# A nanobody against an alphaproteobacterial glutaredoxin

A phenylalanine lying between a glutamine and a proline in a surface loop was the most distinctive residue of the site. The target, a glutaredoxin from Alphaproteobacteria, presented this loop next to a helix bearing two glycines, an aspartate and a tyrosine. The binder was a nanobody of 123 residues. All structures and outcomes described here were computed, so each verdict reflects a prediction rather than a measured affinity.

Target sequence: MSGIHEFIDNEVKTNDVVLFMKGTPQFPQCGFSGQVVQILDYLGVDYKGVNVLADAEIRQGIKDYSNWPTIPQLYVKGEFVGGCDIVREMFQSGELQTHLQGQGVAVRGAA

Starting nanobody: QVQLVETGGGLVQPGGSLRLSCTASGFTVRDSIMNWVRQAPGKGLEWLSRIIQIGGYTKYADSVKGRFTISRDNAKNTLYLQMNSLQPDDTAVYFCARMTFDPEDEDKLYYSWGQGTQVTVSS

In silico complex, binder last:
Amino acid sequence: MSGIHEFIDNEVKTNDVVLFMKGTPQFPQCGFSGQVVQILDYLGVDYKGVNVLADAEIRQGIKDYSNWPTIPQLYVKGEFVGGCDIVREMFQSGELQTHLQGQGVAVRGAA
Amino acid sequence: QVQLVETGGGLVQPGGSLRLSCTASGFTVRDSIMNWVRQAPGKGLEWLSRIIQIGGYTKYADSVKGRFTISRDNAKNTLYLQMNSLQPDDTAVYFCARMTFDPEDEDKLYYSWGQGTQVTVSS
């Protein structure tokens, strides 16, 4: 195993919510990453953003780690939840909110 | 066309306050993701705050949290930044920025910027 796999594994296991994304939460650099940021901001979720554009090893490593070909990738309590399309579907159905709450992650905007 | 015009900058003493305005045309502030960003002399862009279109929820950079407040007046199509307890390190050009998703390519994202307004905090 490479050091990048260990880095990714540590990040997803030691942080409650991690978003691997293009850009940063402050300056998303692609629309798919930006949409997940909007969803998490709406829900008031605290998360760590990891900018895959800053390091090509991270960008390729996260795809290998999850066996998922695209960015962004959302992890909750060490579990890969999905990319933009899945996260949007879960948000629209309420499943994302329920999943986060079930994992003990604080969520704003439940009304 | 899309236009953003910042006003309200100026010279202020440490501890003072300013309110910046960003008047928008060509789009509706209520339906947009709006940001304040600043650039200090010789430095890169520093994101300060965001207000999202749905619910009007806000987020702040740690450096300004508690001192700055982003808000909007949808009737005037205007974004505001209330800046309190200003210090010399807040000296910068302040920009409002709209984040927009490309309708033809959802992977593409654009930022529209105003020309900026200068804020100088000096004794």
């Amino acid at each position: 195993m490479s050091g990048i796999h260990e880095f990714i594994d540590n990040e997803v296991k030691t942080n409650d919510v991690v978003l691997f994304m293009k850009g940063t939460p402050q300056f998303p650099q692609c629309g798919f990453s930006g949409q997940v940021v909007q969803i998490l901001d709406y829900l008031g979720v605290d998360y760590k953003g990891v900018n895959v554009l800053a390091d090509a090893e991270i960008r390729q490593g996260i795809k290998d780690y999850s066996n998922w070909p695209t960015i962004p990738q959302l992890y909750v309590k060490g579990e890969f939840v999905g990319g933009c399309d899945i996260v949007r579907e879960m948000f629209q159905s309420g499943e994302l909110q329920t999943h986060l709450q079930g994992q003990g992650v604080a969520v704003r905007g439940a009304a | 066309q899309v236009q953003l015009v910042e006003t309200g900058g100026g010279l202020v003493q440490p501890g003072g306050s300013l309110r910046l305005s960003c008047t928008a045309s060509g789009f509706t502030v209520r339906d947009s993701i709006m940001n304040w960003v600043r650039q200090a002399p010789g430095k890169g862009l520093e994101w300060l705050s965001r207000i999202i279109q749905i619910g009007g929820y806000t987020k702040y950079a740690d450096s300004v949290k508690g001192r700055f407040t982003i808000s909007r007046d949808n009737a005037k199509n205007t974004l505001y930044l209330q800046m309190n307890s200003l210090q010399p390190d807040d000296t910068a050009v302040y920009f409002c920025a709209r984040m927009t998703f490309d309708p033809e390519d959802e992977d593409k994202l654009y930022y529209s910027w105003g020309q900026g307004t200068q804020v100088t905090v000096s004794s």

Numbering is sequential along each chain and follows no antibody scheme. In the starting model, the nanobody's framework and CDR3 met the target loop around F27, CDR3 continued onto the helix at G31, and CDR2 lay near target D41 and Y42. Each mutant was made from the baseline, meaning the best design so far, and compared with it.

## Contacts along the target loop and helix

The Y111M variant showed poorer predicted binding and was set aside. In CDR3, Y111 had rested against target F27 and formed a hydrogen bond with the backbone of P28. Methionine, which has neither a ring nor a hydroxyl, made no lasting contact, and a new contact between binder D107 and target C30 apparently did not compensate.

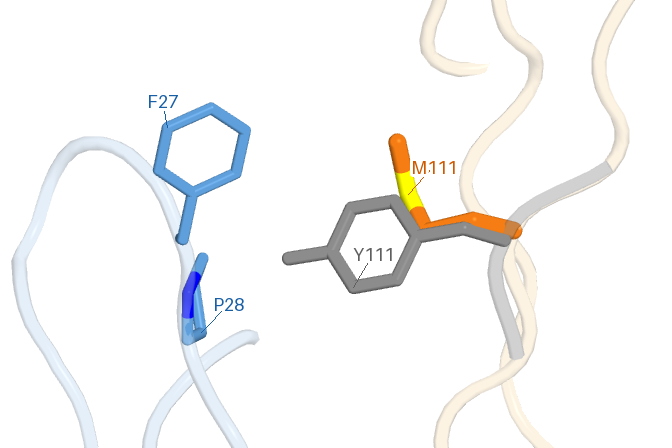
Y111M beside target F27 and P28, with the old side chain in gray, the new one in orange and target residues in blue. The close-ups each come from a single predicted structure, whose polar contacts are dashed; a bond that most other predictions lack is treated as absent in the text.

The K108D+L109V form was predicted to grip the target far less tightly. Binder K108 had only grazed target G31, whereas its CDR3 neighbour L109 had fitted against P28, C30 and G31. The mutant could not be placed reliably on the target. Valine may have been too short to fill the space, although the charge reversal could also have been responsible.

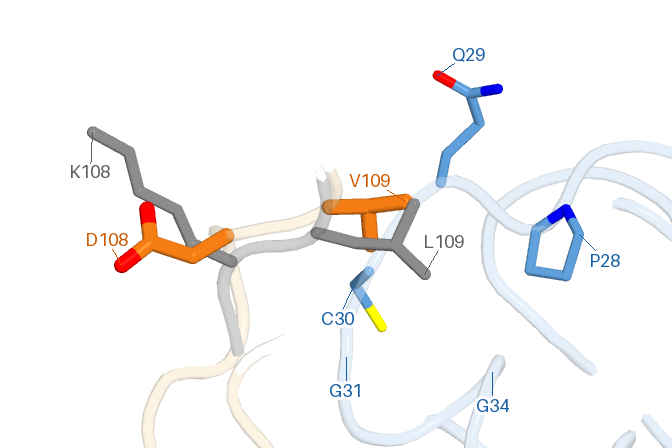
K108D+L109V near target P28, Q29, C30, G31 and G34.

With I33L, modelled binding was essentially no different from the baseline. Both isomers lay against target Q38 from this CDR1 position, suggesting some tolerance for how the side chain branched. Binder I52 gained a contact with target D41 without evident benefit, and I33 was retained.

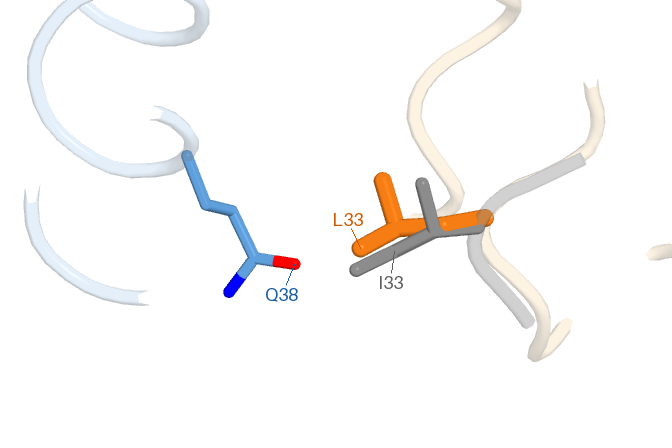
I33L next to target Q38.

In terms of predicted binding, R50L+I54F was severely impaired. In CDR2, R50 had formed hydrogen bonds to the backbone of target P25 and Q26 and a salt bridge with D41, while I54 had leaned on target Y42. No dependable arrangement emerged for the mutant. Leucine cannot reproduce the arginine's polar links between loop and helix, a plausible cause that could not be separated from the added bulk at position 54.

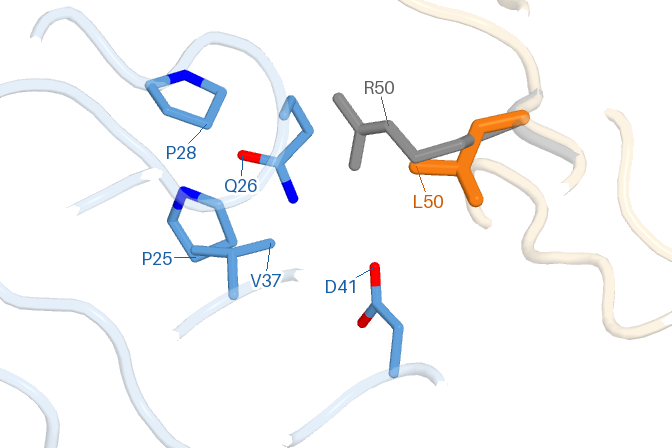
R50L laid onto the earlier design's pose, with target P25, Q26, P28, V37 and D41.

The expected effect of I52L on affinity was beneficial, and this mutant became the baseline. Isoleucine at this CDR2 position had touched target Y42; leucine reached both Y42 and D41. Moving the branch farther from the backbone probably improved the fit against the helix. Elsewhere, binder E106 gained a main-chain hydrogen bond with target F32, which may have contributed.

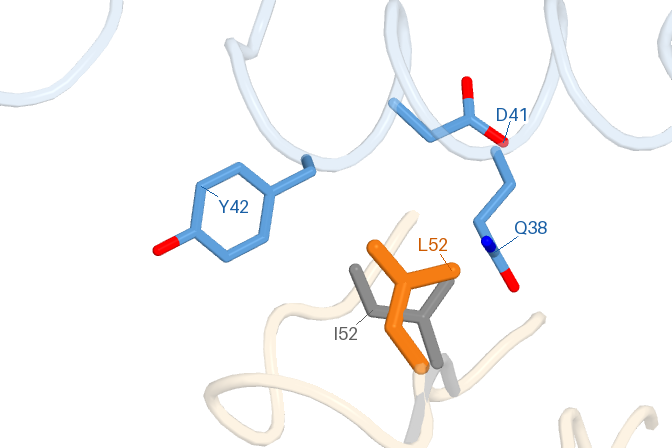
I52L facing target Q38, D41 and Y42.

## CDR3 and the start of the helix

The E106R+L109F variant showed much poorer computed binding. Binder E106 had contacted target F32 and formed a salt bridge with R88, though it also sat near the like-charged D85. Arginine might have been repelled by R88, and phenylalanine might have crowded the leucine's niche at target P28, C30 and G31. The model gave no trustworthy placement from which to judge either explanation.

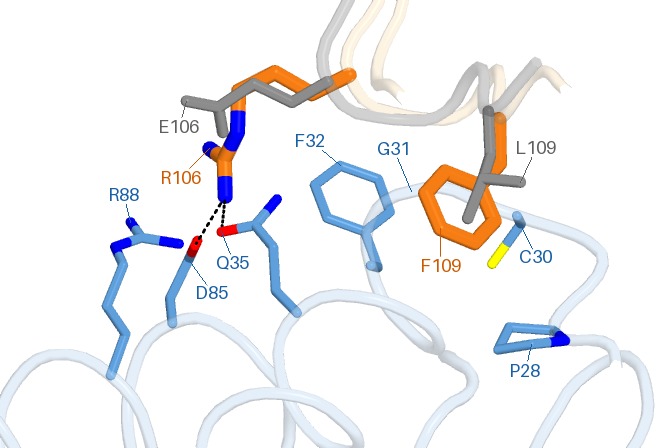
E106R+L109F among target P28, C30, G31, F32, D85 and R88.

The E106I+L109K form was also expected to hold the target far more weakly, and its position was uncertain. Isoleucine removed the charge that had paired with target R88, while lysine put a charge where leucine had made nonpolar contact with P28 and C30. Burying that charge would probably be costly, but its effect was not isolated.

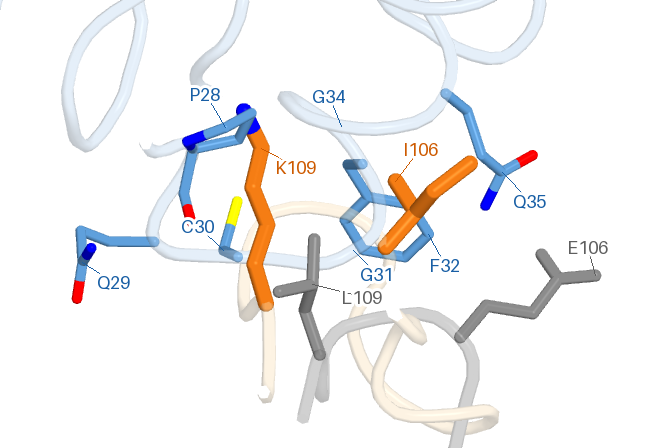
E106I+L109K laid onto the earlier design's pose, near target P28, C30, G31, F32 and Q35.

F101S was a large predicted regression from the baseline. The ring of binder F101 had covered target G31, G34 and Q35, and with serine no convincing complex was found. Glycines leave a helix's backbone exposed, creating a flat patch well suited to an aromatic ring. A small polar side chain presumably left that patch uncovered.

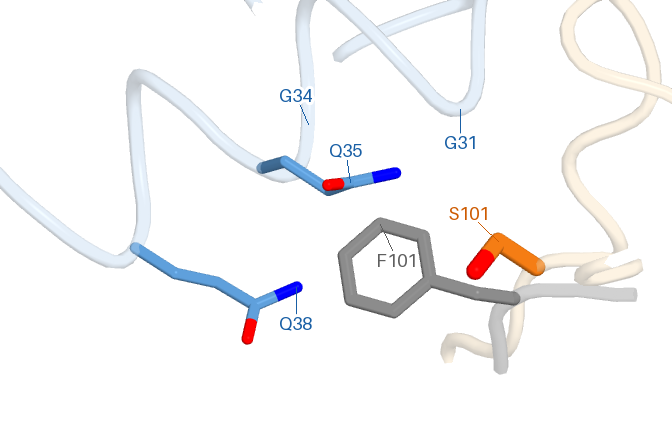
F101S over target G31, G34, Q35 and Q38.

As for modelled binding, E106A was about unchanged and was not adopted. Alanine kept both the packing and the main-chain hydrogen bond with target F32, while losing the salt bridge to R88. That bridge therefore seemed dispensable, perhaps because removing the glutamate also relieved repulsion from target D85.

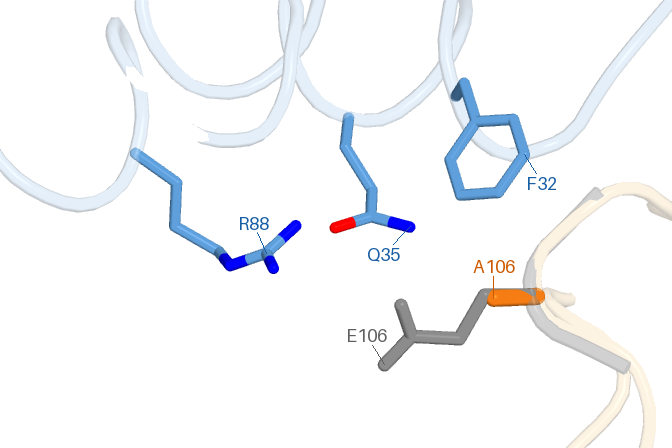
E106A beside target F32, Q35 and R88.

The predicted effect of L52I+E106Y on affinity was strongly detrimental. The pair undid the leucine that had reached target D41 and introduced a large ring beside F32, leaving the binding mode unresolved. Since the starting design had accommodated I52, suspicion fell on the tyrosine's bulk, although E106Y was never examined alone.

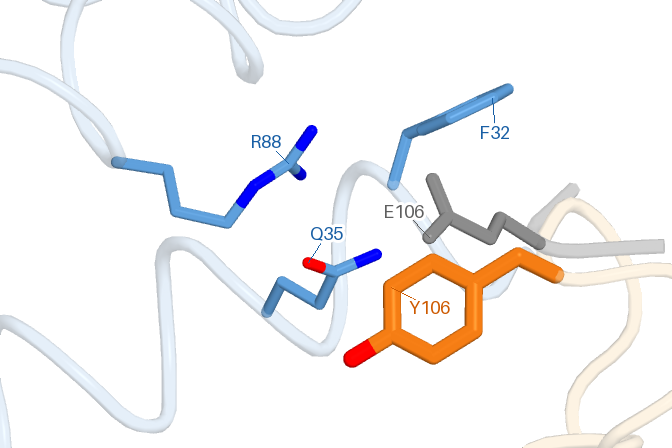
E106Y beside target F32, Q35 and R88.

The D107N variant showed roughly unchanged binding in the prediction, so aspartate stayed. Both residues lay against target F32 and made a hydrogen bond to G31. Because that bond joined the two backbones, it presumably had no need of the side chain's charge.

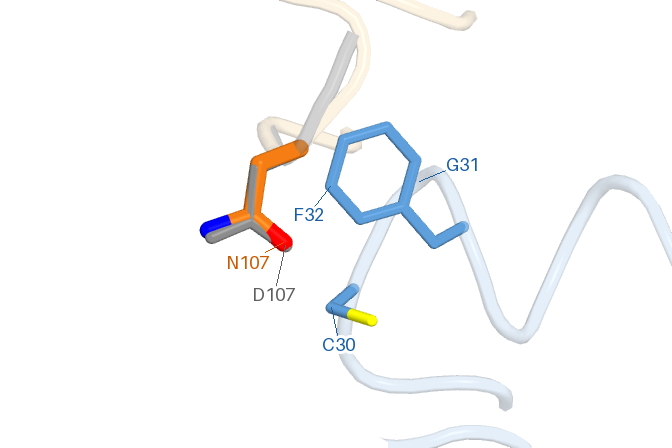
D107N near target C30, G31 and F32.

## The CDRs along the helix face

The L52S+Q53Y form was modelled as gripping the target less tightly. Serine exchanged the leucine's packing on target D41 and Y42 for a hydrogen bond to Q38. Binder Q53, hydrogen-bonded to Q38 at the start, only brushed it in this baseline, and tyrosine found no stable partner. Either replacement could have accounted for the decline.

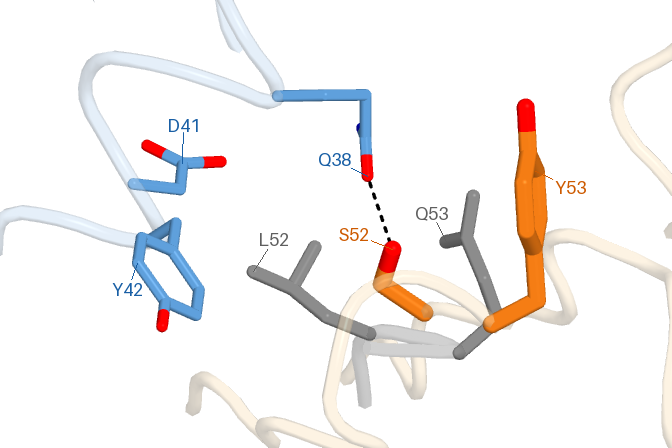
L52S+Q53Y facing target Q38, D41 and Y42.

F101L+L109F fell far below the baseline in predicted binding and yielded no reliable orientation. The pair exchanged the ring over target G31, G34 and Q35 with the leucine against P28, C30 and G31. Overall composition was preserved, which suggested that shape mattered beyond hydrophobicity at one or both of these CDR3 positions.

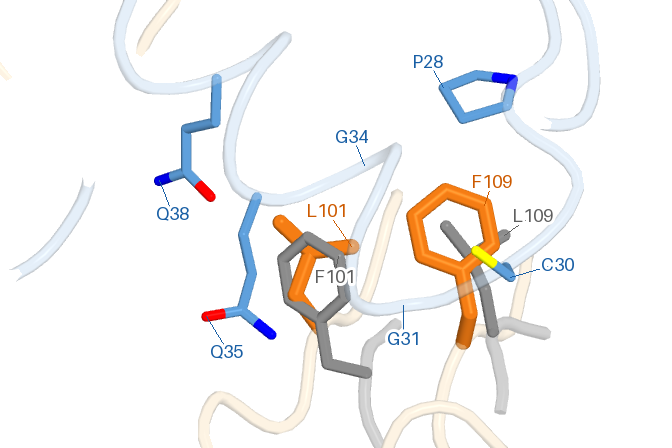
F101L+L109F against target P28, C30, G31, G34, Q35 and Q38.

In computed binding, R30I+Q53D was improved, and both replacements entered the baseline. Binder position 30, in CDR1, made no persistent target contact before or after. In CDR2, aspartate formed a hydrogen bond to target Q38, which glutamine had scarcely reached. A carboxylate is a good acceptor for an amide, making this a plausible source of the gain, but a contribution from R30I could not be excluded.

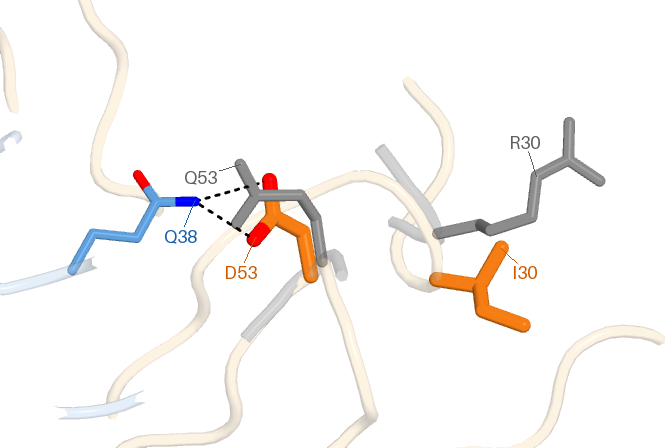
R30I+Q53D with target Q38.

The effect of D53Y on expected affinity was sharply detrimental. The hydrogen bond to target Q38 disappeared, and tyrosine again established no steady contact. Here the replacement stood alone, supporting the inference that this position suited a compact polar residue better than a large ring.

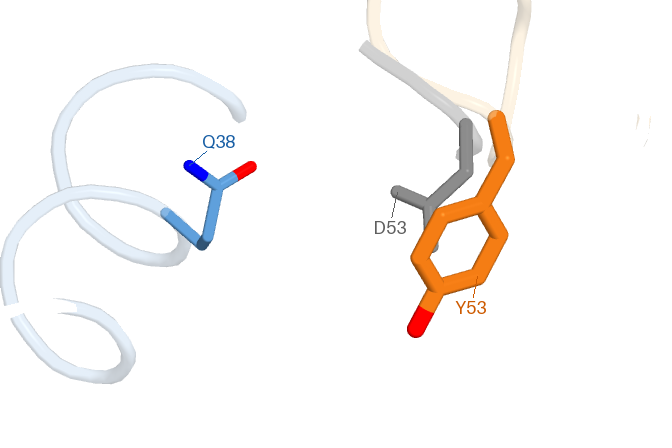
D53Y next to target Q38.

The G55M variant showed far poorer predicted binding. Glycine in CDR2 had barely met target Y42; methionine packed against it, but binder I54 lost its own contact with that ring. The new side chain may have displaced its neighbour or distorted a turn that depended on glycine's flexibility.

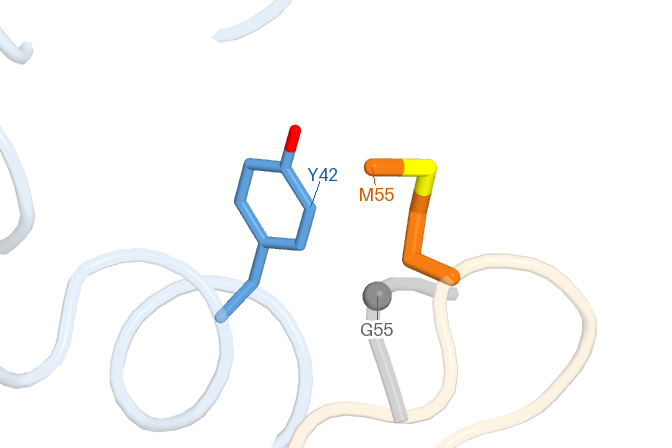
G55M next to target Y42.

## Around the target's aromatic residues

The D107S form was predicted to grip the target more tightly and became the baseline. Serine kept the same backbone hydrogen bond to target G31 and the same packing on F32, so the contacts did not explain the gain. Loss of charge alone seemed insufficient, since asparagine had made no clear difference in an earlier baseline.

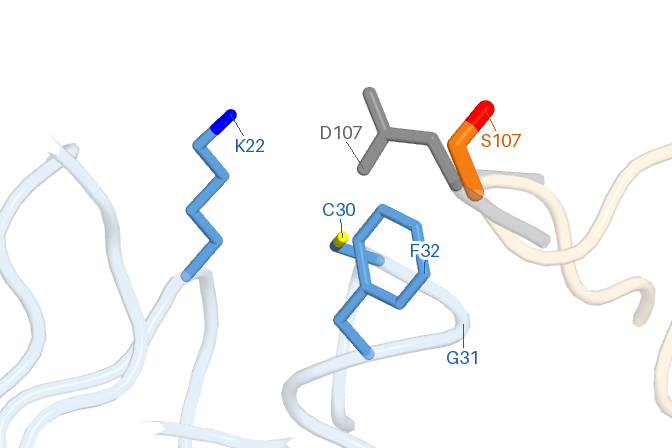
D107S near target K22, C30, G31 and F32.

Y111R was a regression from the baseline in modelled binding. Arginine retained the contact with target F27 and the hydrogen bond to P28, and also packed against that proline. Elsewhere, binder E106 recovered a backbone bond to target F32 that had lapsed, but framework W113 lost contact with F27. Taken with the methionine result, this suggested that F27 was best enclosed with an aromatic residue at binder position 111.

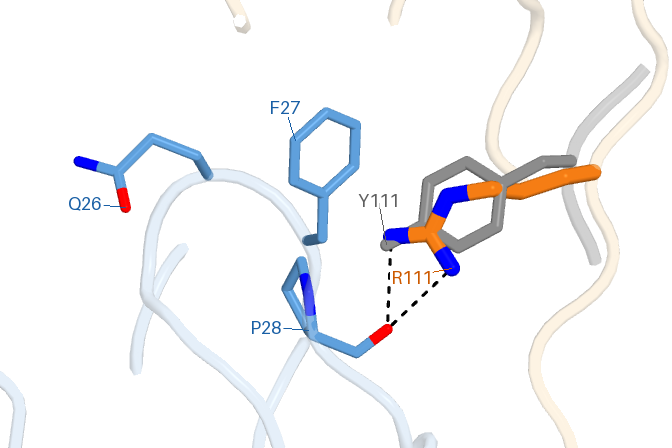
Y111R beside target Q26, F27 and P28.

For Y57N, predicted binding was impaired, and the tyrosine was kept. This CDR2 ring had lain against target Y42 and R108. Asparagine still touched R108 but traded the packing on Y42 for a hydrogen bond to its backbone, apparently a poor substitute for broad aromatic contact.

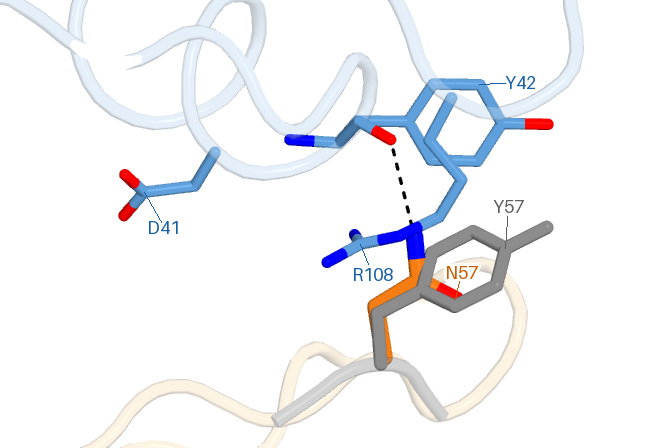
Y57N near target D41, Y42 and R108.

## The interface as a whole

The best design carried R30I+I52L+Q53D+D107S. Its predicted binding was far better than that of the starting nanobody, and its interface was modelled with confidence.

Final nanobody: QVQLVETGGGLVQPGGSLRLSCTASGFTVIDSIMNWVRQAPGKGLEWLSRILDIGGYTKYADSVKGRFTISRDNAKNTLYLQMNSLQPDDTAVYFCARMTFDPEDESKLYYSWGQGTQVTVSS

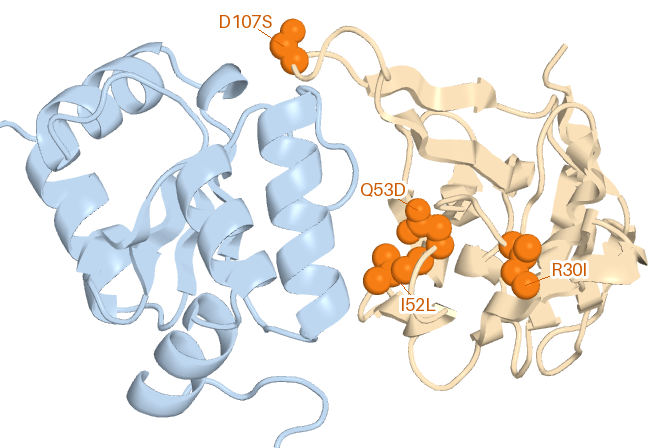
The whole final complex, with the target in pale blue, the binder in pale orange and the side chains that differ from the start as orange spheres.

At the target loop, the predictions favored a hydrophobic, largely aromatic enclosure for F27, supplied by binder V37, L45, W47, Y111 and W113. Only Y111 was varied, and it outperformed methionine and arginine. At the start of the helix they favored the ring of binder F101 over the target's glycines. Binder L109 alongside it and R50 between loop and helix also appeared worth keeping, although both were replaced only in double mutants.

Around target D41 and Y42, the preferred CDR2 had leucine at 52, glycine at 55 and tyrosine at 57, with I54 adding packing and K59 a salt bridge. Aspartate was favored at binder position 53, with the cautions that it arrived together with R30I and that its bond to target Q38 was not a steady feature of the final model. In CDR3, serine was preferred at 107, and either glutamate or alanine served at 106.

The predictions argued against bulky residues at binder positions 53 and 55, and less certainly at 106 and 109. They also disfavored giving up the rings at 57, 101 and 111, even where the replacement offered a hydrogen bond.